The target was a thioredoxin family protein from a Thermoplasmatota archaeon, possibly a single domain of it: MSAEEKPQVSIDFIYSDTCPDCPPARKTVERVTEDMEDVEVNYHKPKDVPDMVTEYGITHVPTIIIDDEVSFVEQVNDKELKDRIEEKL

The starting design was an antibody Fv with these heavy-chain and light-chain sequences: VH: QVHLVQSGSELKKPGASVKVSCKASGYGANLQAAKWVRQAPGQGLEWMGWIHALLDKPAYAQGFTGRFVFSLDTSVDTAFLEISSLKTEDTGIYYCATTTSIRLPNGSVRADGLGVWGRGTLVTVSS VL: QSVLTQPPSASGTPGQSVNISCSGSSSNIGSKYVYWYQQLPGTAPKLLIYRNNNRFSGVPDRFSGSKSDTSASLAISGLRSEDEADYYCATYDSSLKLQLFGGGTKLTVL

This is the structural model for those sequences.
Amino acid sequence: MSAEEKPQVSIDFIYSDTCPDCPPARKTVERVTEDMEDVEVNYHKPKDVPDMVTEYGITHVPTIIIDDEVSFVEQVNDKELKDRIEEKL
Amino acid sequence: QVHLVQSGSELKKPGASVKVSCKASGYGANLQAAKWVRQAPGQGLEWMGWIHALLDKPAYAQGFTGRFVFSLDTSVDTAFLEISSLKTEDTGIYYCATTTSIRLPNGSVRADGLGVWGRGTLVTVSS
Amino acid sequence: QSVLTQPPSASGTPGQSVNISCSGSSSNIGSKYVYWYQQLPGTAPKLLIYRNNNRFSGVPDRFSGSKSDTSASLAISGLRSEDEADYYCATYDSSLKLQLFGGGTKLTVL
């Protein structure tokens, strides 16, 4: 543990195997978070998380949820993702 | 600018069936889910449930697990609500709604919640 | 009888402020985002407040939302006659695994 307790940021990435926007978005998430040890990324298909789909009203993929907030849908770039994660750290 | 266009009002007798349509139209329309809300005369909003193209089956709120059937045809961006064996207490306005309308071009979500609503379909069931 | 409890009515005069409460529990308001909807007479509901305290596009700044513990509040300052409407809080309940609407509050502007 660090000398200060920091909240761990949790990212939930909702995707499907046939989604054309999902591979580039996933690569962005992997690239941005690869050196961020305070960030946990979980990848889900909608069928595996029906309660989450219902709670967040997930209508399109990819959907990126950062600490219980739907933050990006379909598109994401490195700068916007990094900025949003850092707001939560 | 996505809009939800609902079918016109219906007058039915008890025991009949009704099918309400909800079509997404406008630039960038891509209806993948619809949420259904009922409002009986003089009453509040009642969550009925929803349908999503990415889930195996629709989700129905308690009290709507029987005579109410949601379906979705993504090829024409249209959601449907079918009510069978109509009862007089089914009289009300049926709204469809979705969250597909408000995002920044970079994918950032600006708002969520039920941001796009149809105008509602009045279903009147009387003898 | 709604899980989310709102007063059935509220009133004020033009220029006054009014608060509309929404009481819930730890499984809903206490842990989940709260949304507010306005329904003008004879029209569909429209989103007013999302994620507790954010105004939806086009909503005047005299509308504001807040929450504390297991209760939420919609505040309307500088009341105008066009604010006469029904107001609904909404949230998700993790125990019931359901979306919820409050029972609604009819606001009269006298």
């Amino acid at each position: 543990m660090s000398a200060e307790e920091k909240p761990q940021v949790s990212i939930d990435f909702i995707y499907s195997d046939t989604c054309p926007d999902c591979p580039p978005a996933r690569k962005t998430v992997e690239r941005v978070t690869e050196d961020m040890e305070d960030v946990e990324v979980n990848y889900h298909k909608p069928k595996d998380v029906p309660d989450m789909v219902t709670e967040y009203g997930i209508t399109h993929v990819p959907t990126i949820i950062i600490d219980d907030e739907v933050s990006f849908v379909e598109q994401v770039n490195d700068k916007e993702l990094k900025d949003r994660i850092e707001e939560k750290l | 600018q996505v809009h939800l266009v609902q079918s016109g009002s219906e007058l039915k007798k008890p025991g009949a069936s009704v099918k309400v349509s909800c079509k997404a139209s406008g630039y960038g329309a891509n209806l993948q889910a619809a949420k259904w809300v009922r409002q009986a005369p003089g009453q509040g909003l009642e969550w009925m449930g929803w349908i999503h193209a990415l889930l195996d089956k629709p989700a129905y709120a308690q009290g709507f697990t029987g005579r109410f059937v949601f379906s979705l045809d993504t090829s024409v961006d249209t959601a449907f609500l079918e009510i069978s064996s109509l009862k007089t207490e089914d009289t009300g306005i049926y709204y469809c709604a979705t969250t597909t309308s408000i995002r920044l071009p970079n994918g950032s979500v600006r708002a969520d919640g039920l941001g796009v609503w149809g105008r509602g379909t009045l279903v009147t069931v009387s003898s | 009888q709604s899980v989310l409890t709102q007063p059935p009515s509220a009133s004020g005069t033009p220029g006054q402020s009014v608060n509309i409460s929404c009481s819930g529990s730890s499984s809903n308001i206490g842990s989940k985002y709260v949304y507010w909807y306005q329904q003008l007479p004879g029209t569909a509901p429209k989103l007013l407040i999302y994620r507790n305290n954010n105004r939806f596009s086009g909503v005047p700044d005299r509308f504001s939302g807040s929450k504390s513990d297991t209760s939420a509040s919609l505040a309307i300052s500088g009341l105008r006659s066009e604010d006469e409407a029904d107001y609904y809080c909404a949230t998700y309940d993790s125990s019931l695994k359901l979306q919820l609407f409050g029972g609604g509050t009819k606001l009269t502007v006298l």

Residues are numbered sequentially along each chain. The site on the target comprised a helical stretch from P46 to E55, a loop from G57 to V61, a strand from E69 to V73 with the loop that followed it, and helical E80 and R84. Heavy-chain CDR-H1 and CDR-H2 covered the first loop and the adjoining helical stretch, while CDR-H3 formed backbone hydrogen bonds along the strand. The light chain met target D51, T54, E55, E69 and V70.

All structures and outcomes described here were computed, and none was measured in an assay. Each mutant carried one change and was compared with the incumbent, the best design up to that point.

The first mutant was heavy-chain S108V, in CDR-H3, where the serine had packed on target F72 and hydrogen-bonded to R84. The change was predicted to be neutral. Valine only grazed target S71 and F72, and the backbone hydrogen bond from heavy-chain G107 to target V73 disappeared, as did the contact of heavy-chain H52 with target I58. The serine hydroxyl therefore seemed dispensable.

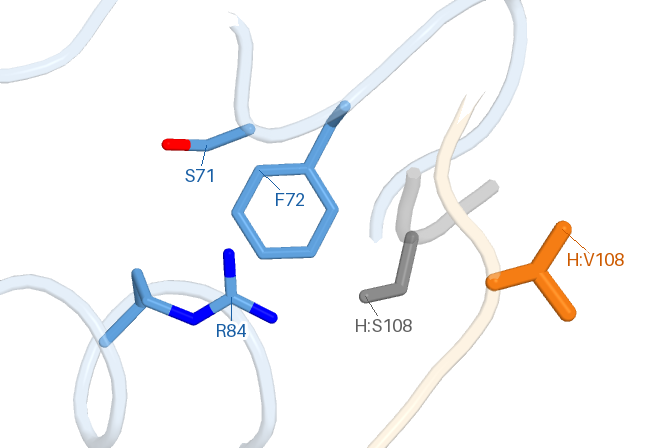
Heavy-chain S108V beside target S71, F72 and R84, with the old side chain in gray, the new one in orange and target residues in blue. Each close-up shows one of several predicted models, with close polar atoms joined by dashes; some don't hold up in repeat predictions, and the text doesn't count them.

Light-chain R51V replaced a CDR-L2 arginine that had packed on target E69 and hydrogen-bonded to the backbone of V70. Predicted binding was about the same. Valine made no lasting contact and the pose shifted: heavy-chain R103 gained a salt bridge with target E69 and heavy-chain L54 reached target I58 and T59, while heavy-chain W50 and H52 lost some packing. This rearrangement may have compensated for the missing arginine.

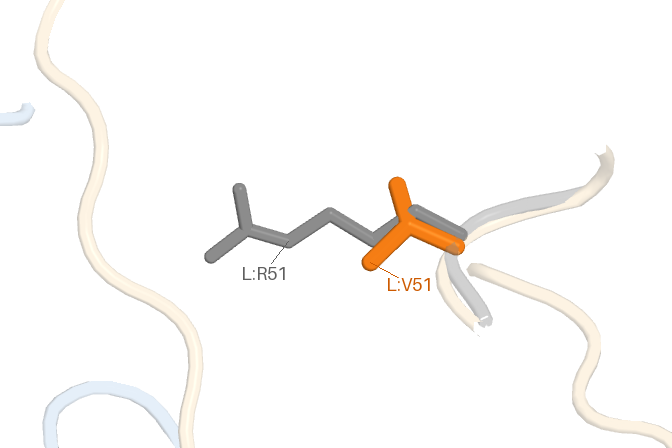
Light-chain R51V, with the old binder laid onto the new pose and no target residue near enough to be drawn.

In CDR-L3, light-chain Y92H altered a tyrosine that had rested on target T54 and E55. The mutant came out far behind in the prediction. No reliable pose was obtained, so the cause could only be inferred: the smaller, more polar ring may have covered this part of the helix poorly.

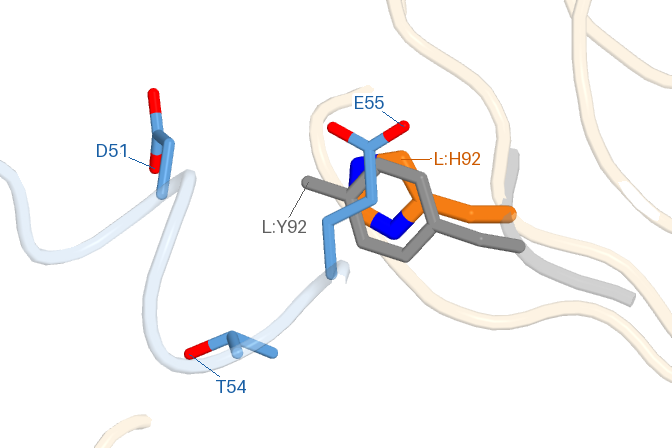
Light-chain Y92H with target D51, T54 and E55.

Light-chain K32N exchanged the CDR-L1 lysine that had packed on target E55 and formed a salt bridge with it. This was predicted to destabilize the complex greatly, and the binder could not be placed with confidence. Asparagine is shorter and uncharged, so loss of the ion pair was the likely cause.

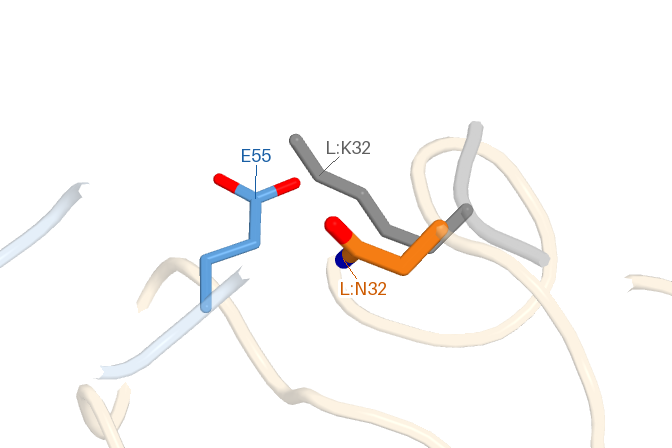
Light-chain K32N near target E55, with the mutant laid onto the earlier design's pose.

Heavy-chain T100R changed a CDR-H3 threonine that had made no consistent contact with the target. Predicted binding was weaker, and the pose was uncertain. No lost contact explained this, although a long, charged side chain might have crowded the base of the loop.

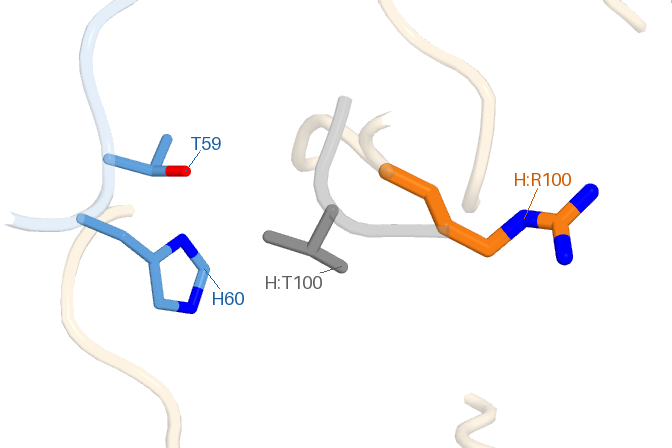
Heavy-chain T100R with target T59 and H60.

The CDR-L3 lysine replaced in light-chain K97Y had lain against target D51 in a salt bridge. The change was predicted to be deleterious and left no dependable pose. Tyrosine could not supply a positive charge, which suggested that the aspartate was better served by a cationic partner than by an aromatic ring.

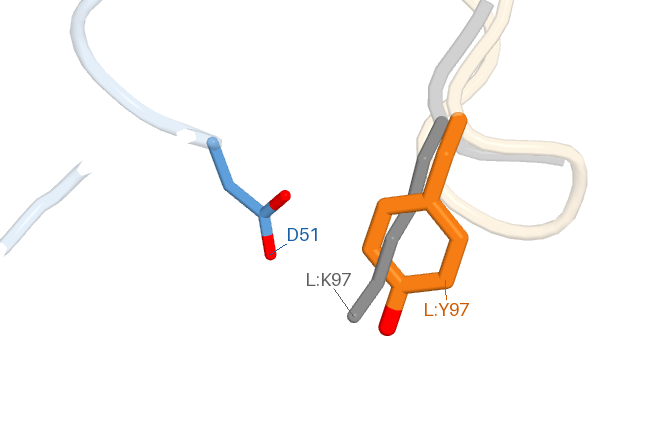
Light-chain K97Y near target D51, with the mutant laid onto the earlier design's pose.

Light-chain Y33R substituted a CDR-L1 tyrosine that had packed on target E69. The mutant came out level with the incumbent in the prediction. Arginine leaned on target Y56 instead and formed no salt bridge, despite the acidic residues nearby. Heavy-chain R103 and V109 lost their packing on target V73 and V70, respectively, so the new contact may simply have balanced those lost.

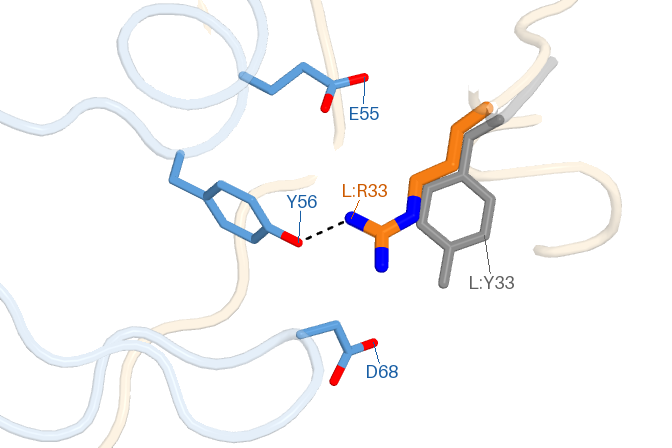
Light-chain Y33R with target E55, Y56 and D68, the old binder laid onto the new pose.

Light-chain Q99W replaced a CDR-L3 glutamine whose contact had been a hydrogen bond to the backbone of target T54. The change was predicted to stabilize the complex, and this mutant became the incumbent. Tryptophan hydrogen-bonded to the backbones of target T54 and E55 and packed on both residues. Its indole probably suited the end of the helix because it retained a hydrogen-bond donor while adding a broad, flat surface.

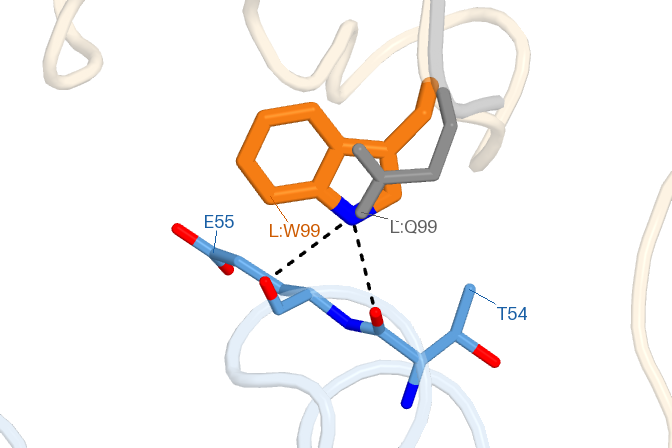
Light-chain Q99W with target T54 and E55.

With Q99W carried forward, light-chain Y92M put methionine in place of the tyrosine lying on target T54 and E55. Predicted binding was much weaker, with no trustworthy pose. Since histidine had also fared badly, neither a flexible hydrophobic chain nor a small ring appeared to reproduce the fit of tyrosine.

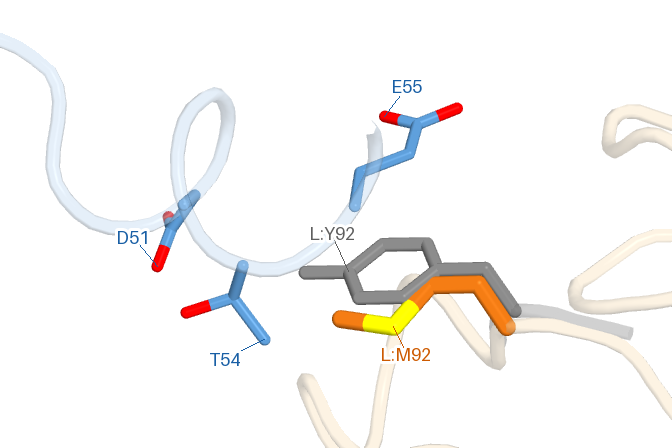
Light-chain Y92M with target D51, T54 and E55, the mutant laid onto the earlier design's pose.

Light-chain R51K changed an arginine that, in this incumbent, packed on target E69, formed a salt bridge with it and hydrogen-bonded to the V70 backbone. The mutant came out behind in the prediction. Lysine kept only the salt bridge, and in CDR-H3, heavy-chain N106 lost target E80 while heavy-chain G107 lost its backbone bond to target V73. Charge alone was apparently insufficient. Valine had been tolerated here, but in a different background and with a shifted pose, so the cost may have depended on whether the rest of the interface compensated.

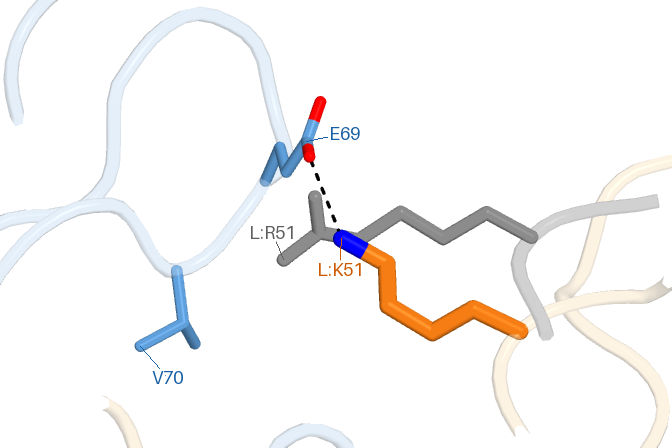
Light-chain R51K with target E69 and V70.

Heavy-chain R110K concerned a CDR-H3 arginine that, in the incumbent, formed a salt bridge with target E87 while packing against the like-charged R84. It was predicted to be neutral. Lysine had no persistent contact with the target, and perhaps an attraction and a repulsion had been removed together.

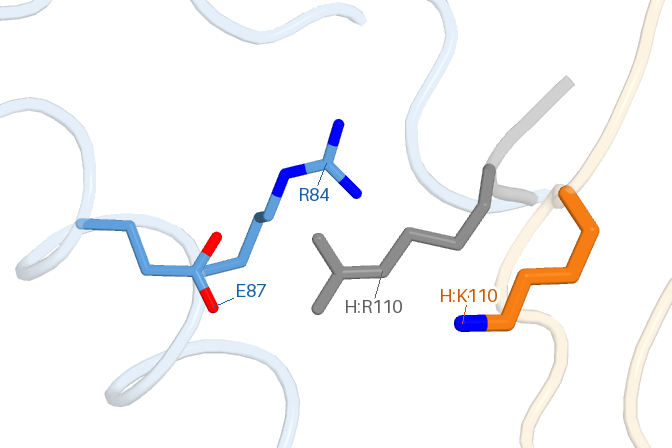
Heavy-chain R110K with target R84 and E87.

Heavy-chain R110P replaced the same arginine, next to target R84 and E87, with proline. Predicted binding was essentially unchanged. Proline packed on target V73, while heavy-chain N106 parted from target E80 and the backbone bond between heavy-chain G107 and target V73 was lost. Tolerance of both lysine and proline implied that the arginine contributed little on balance. These same CDR-H3 contacts had vanished with light-chain R51K, so their loss alone was unlikely to explain that result.

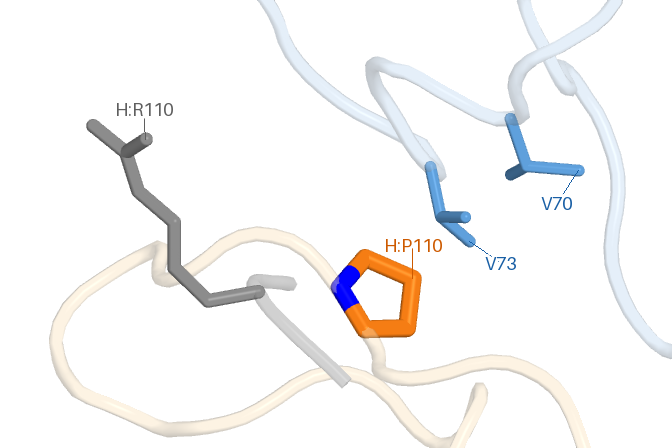
Heavy-chain R110P with target V70 and V73, the old binder laid onto the new pose.

In CDR-H1, heavy-chain N30S shortened an asparagine that had just brushed target H60. The prediction placed this mutant alongside the incumbent. Serine made no regular contact, and so marginal an interaction had presumably offered little to lose.

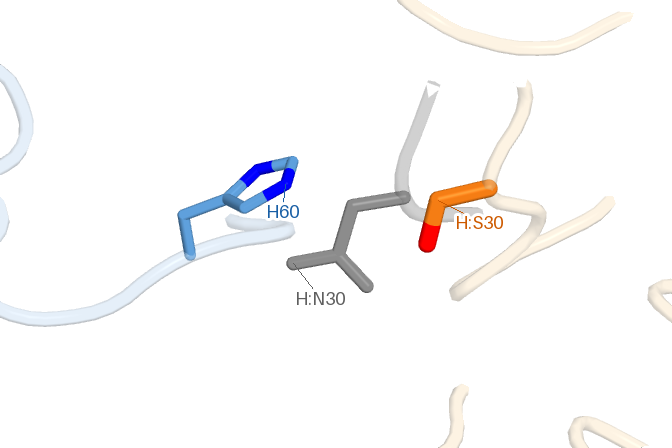
Heavy-chain N30S with target H60.

Heavy-chain N106D introduced an acid in CDR-H3, where asparagine had packed on target E80 and hydrogen-bonded to it. The change was predicted to be neutral. Aspartate kept the packing but brought like charges together, and heavy-chain S108 lost its hydrogen bond to target R84. The contacts did not explain the absence of a penalty, though solvent may have screened the charges.

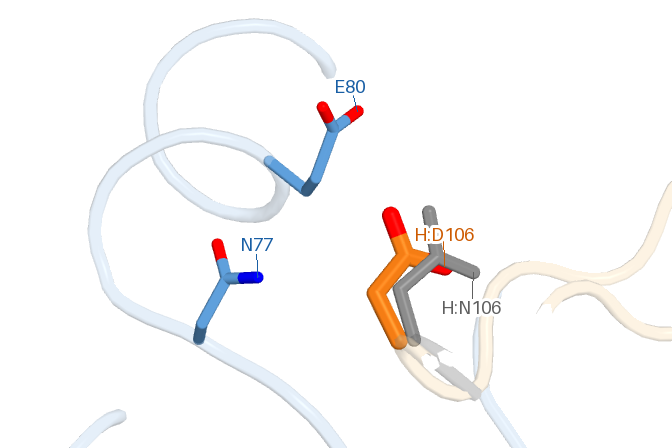
Heavy-chain N106D with target N77 and E80.

Light-chain Y92K placed a lysine where tyrosine had covered target T54 and E55. This was predicted to be strongly deleterious, and no credible pose emerged. A positive charge near target D51 and E55 was thus no substitute for the ring. Taken with histidine and methionine, the result pointed to a need for the size and shape of tyrosine, and possibly its hydroxyl.

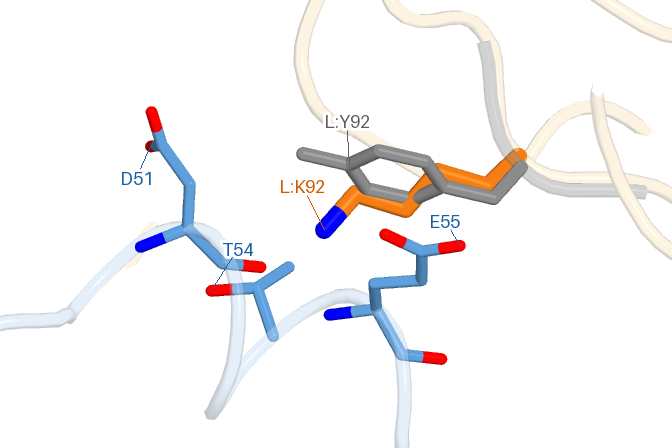
Light-chain Y92K with target D51, T54 and E55, the mutant laid onto the earlier design's pose.

Heavy-chain H52Y replaced a CDR-H2 histidine that had packed on target V53, I58 and T59 and hydrogen-bonded to the I58 backbone. The mutant came out far ahead in the prediction and became the incumbent. Tyrosine gave up the hydrogen bond but extended the packing to target T54 and G57, and heavy-chain L54 gained contact with target I58 and T59. Light-chain W99 meanwhile lost its packing on target T54 and its bond to the E55 backbone. The larger ring probably filled the junction of helix and loop more completely, where glycine left the main chain accessible.

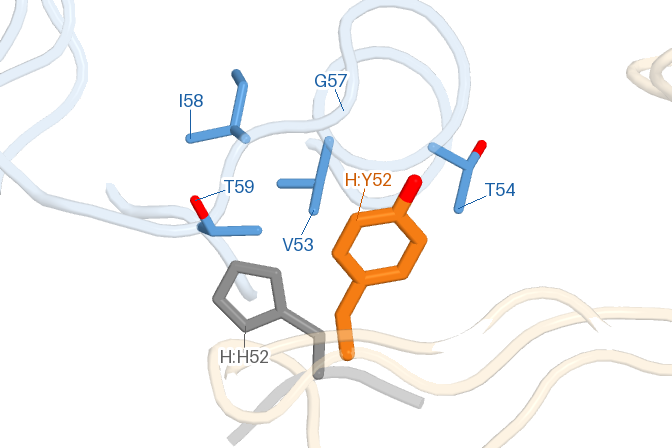
Heavy-chain H52Y with target V53, T54, G57, I58 and T59.

On the background of Q99W and H52Y, heavy-chain G113N added a side chain at a CDR-H3 position that had no stable target contact. Predicted binding was neither stronger nor weaker. Asparagine came only lightly against target T54 and E55, probably too lightly to matter, and the change was not kept.

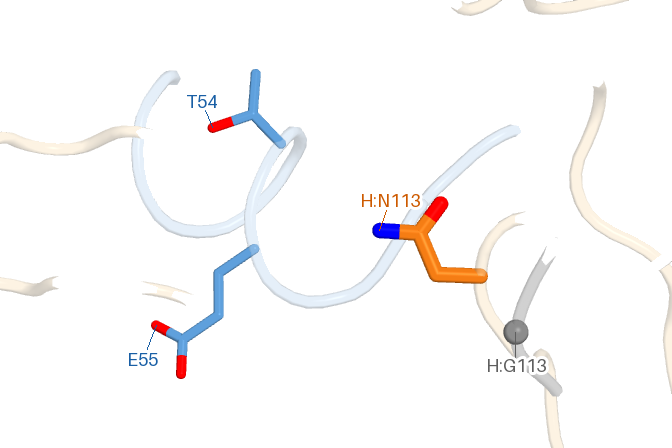
Heavy-chain G113N with target T54 and E55.

The best design overall combined light-chain Q99W with heavy-chain H52Y. Its interface was modelled with confidence, and its predicted binding was much stronger than that of the starting design. Its sequence was: VH: QVHLVQSGSELKKPGASVKVSCKASGYGANLQAAKWVRQAPGQGLEWMGWIYALLDKPAYAQGFTGRFVFSLDTSVDTAFLEISSLKTEDTGIYYCATTTSIRLPNGSVRADGLGVWGRGTLVTVSS VL: QSVLTQPPSASGTPGQSVNISCSGSSSNIGSKYVYWYQQLPGTAPKLLIYRNNNRFSGVPDRFSGSKSDTSASLAISGLRSEDEADYYCATYDSSLKLWLFGGGTKLTVL

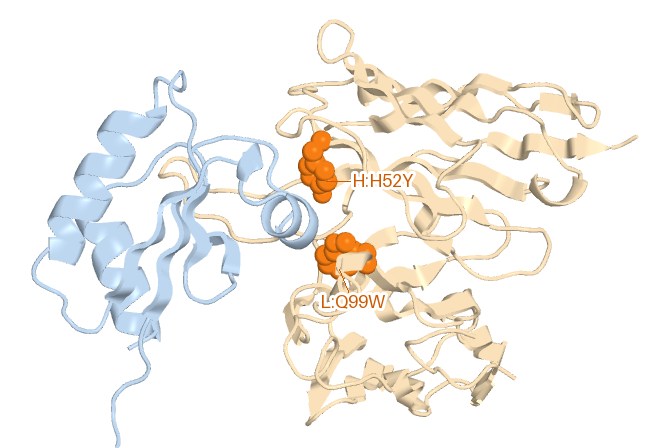
The whole final complex, with the target in pale blue, the binder in pale orange and the side chains that differ from the start as orange spheres.

The predictions favored large aromatic side chains around the target's surface from V53 to T59. Tyrosine at heavy-chain position 52 spanned the junction of helix and loop, tryptophan at light-chain position 99 combined packing on target E55 with a hydrogen bond to the T54 backbone, and tyrosine at light-chain position 92 lay on target E55. They also favored keeping light-chain K32 and K97 as cationic partners for target E55 and D51, and arginine rather than lysine at light-chain position 51, facing target E69 and the V70 backbone.

The final model also rested on heavy-chain L54 and L55 around target P46, the salt bridges of heavy-chain D56 and R103 with target K47 and E74, and the pairing of heavy-chain G107 and V109 with the target strand, although none of these residues was varied. Heavy-chain positions 30, 106, 108, 110 and 113 and light-chain position 33 accepted the changes tried without predicted gain. The changes to avoid, according to the predictions, were replacing light-chain Y92, removing the charge of light-chain K32 or K97, shortening light-chain R51 to lysine, and placing arginine at heavy-chain position 100.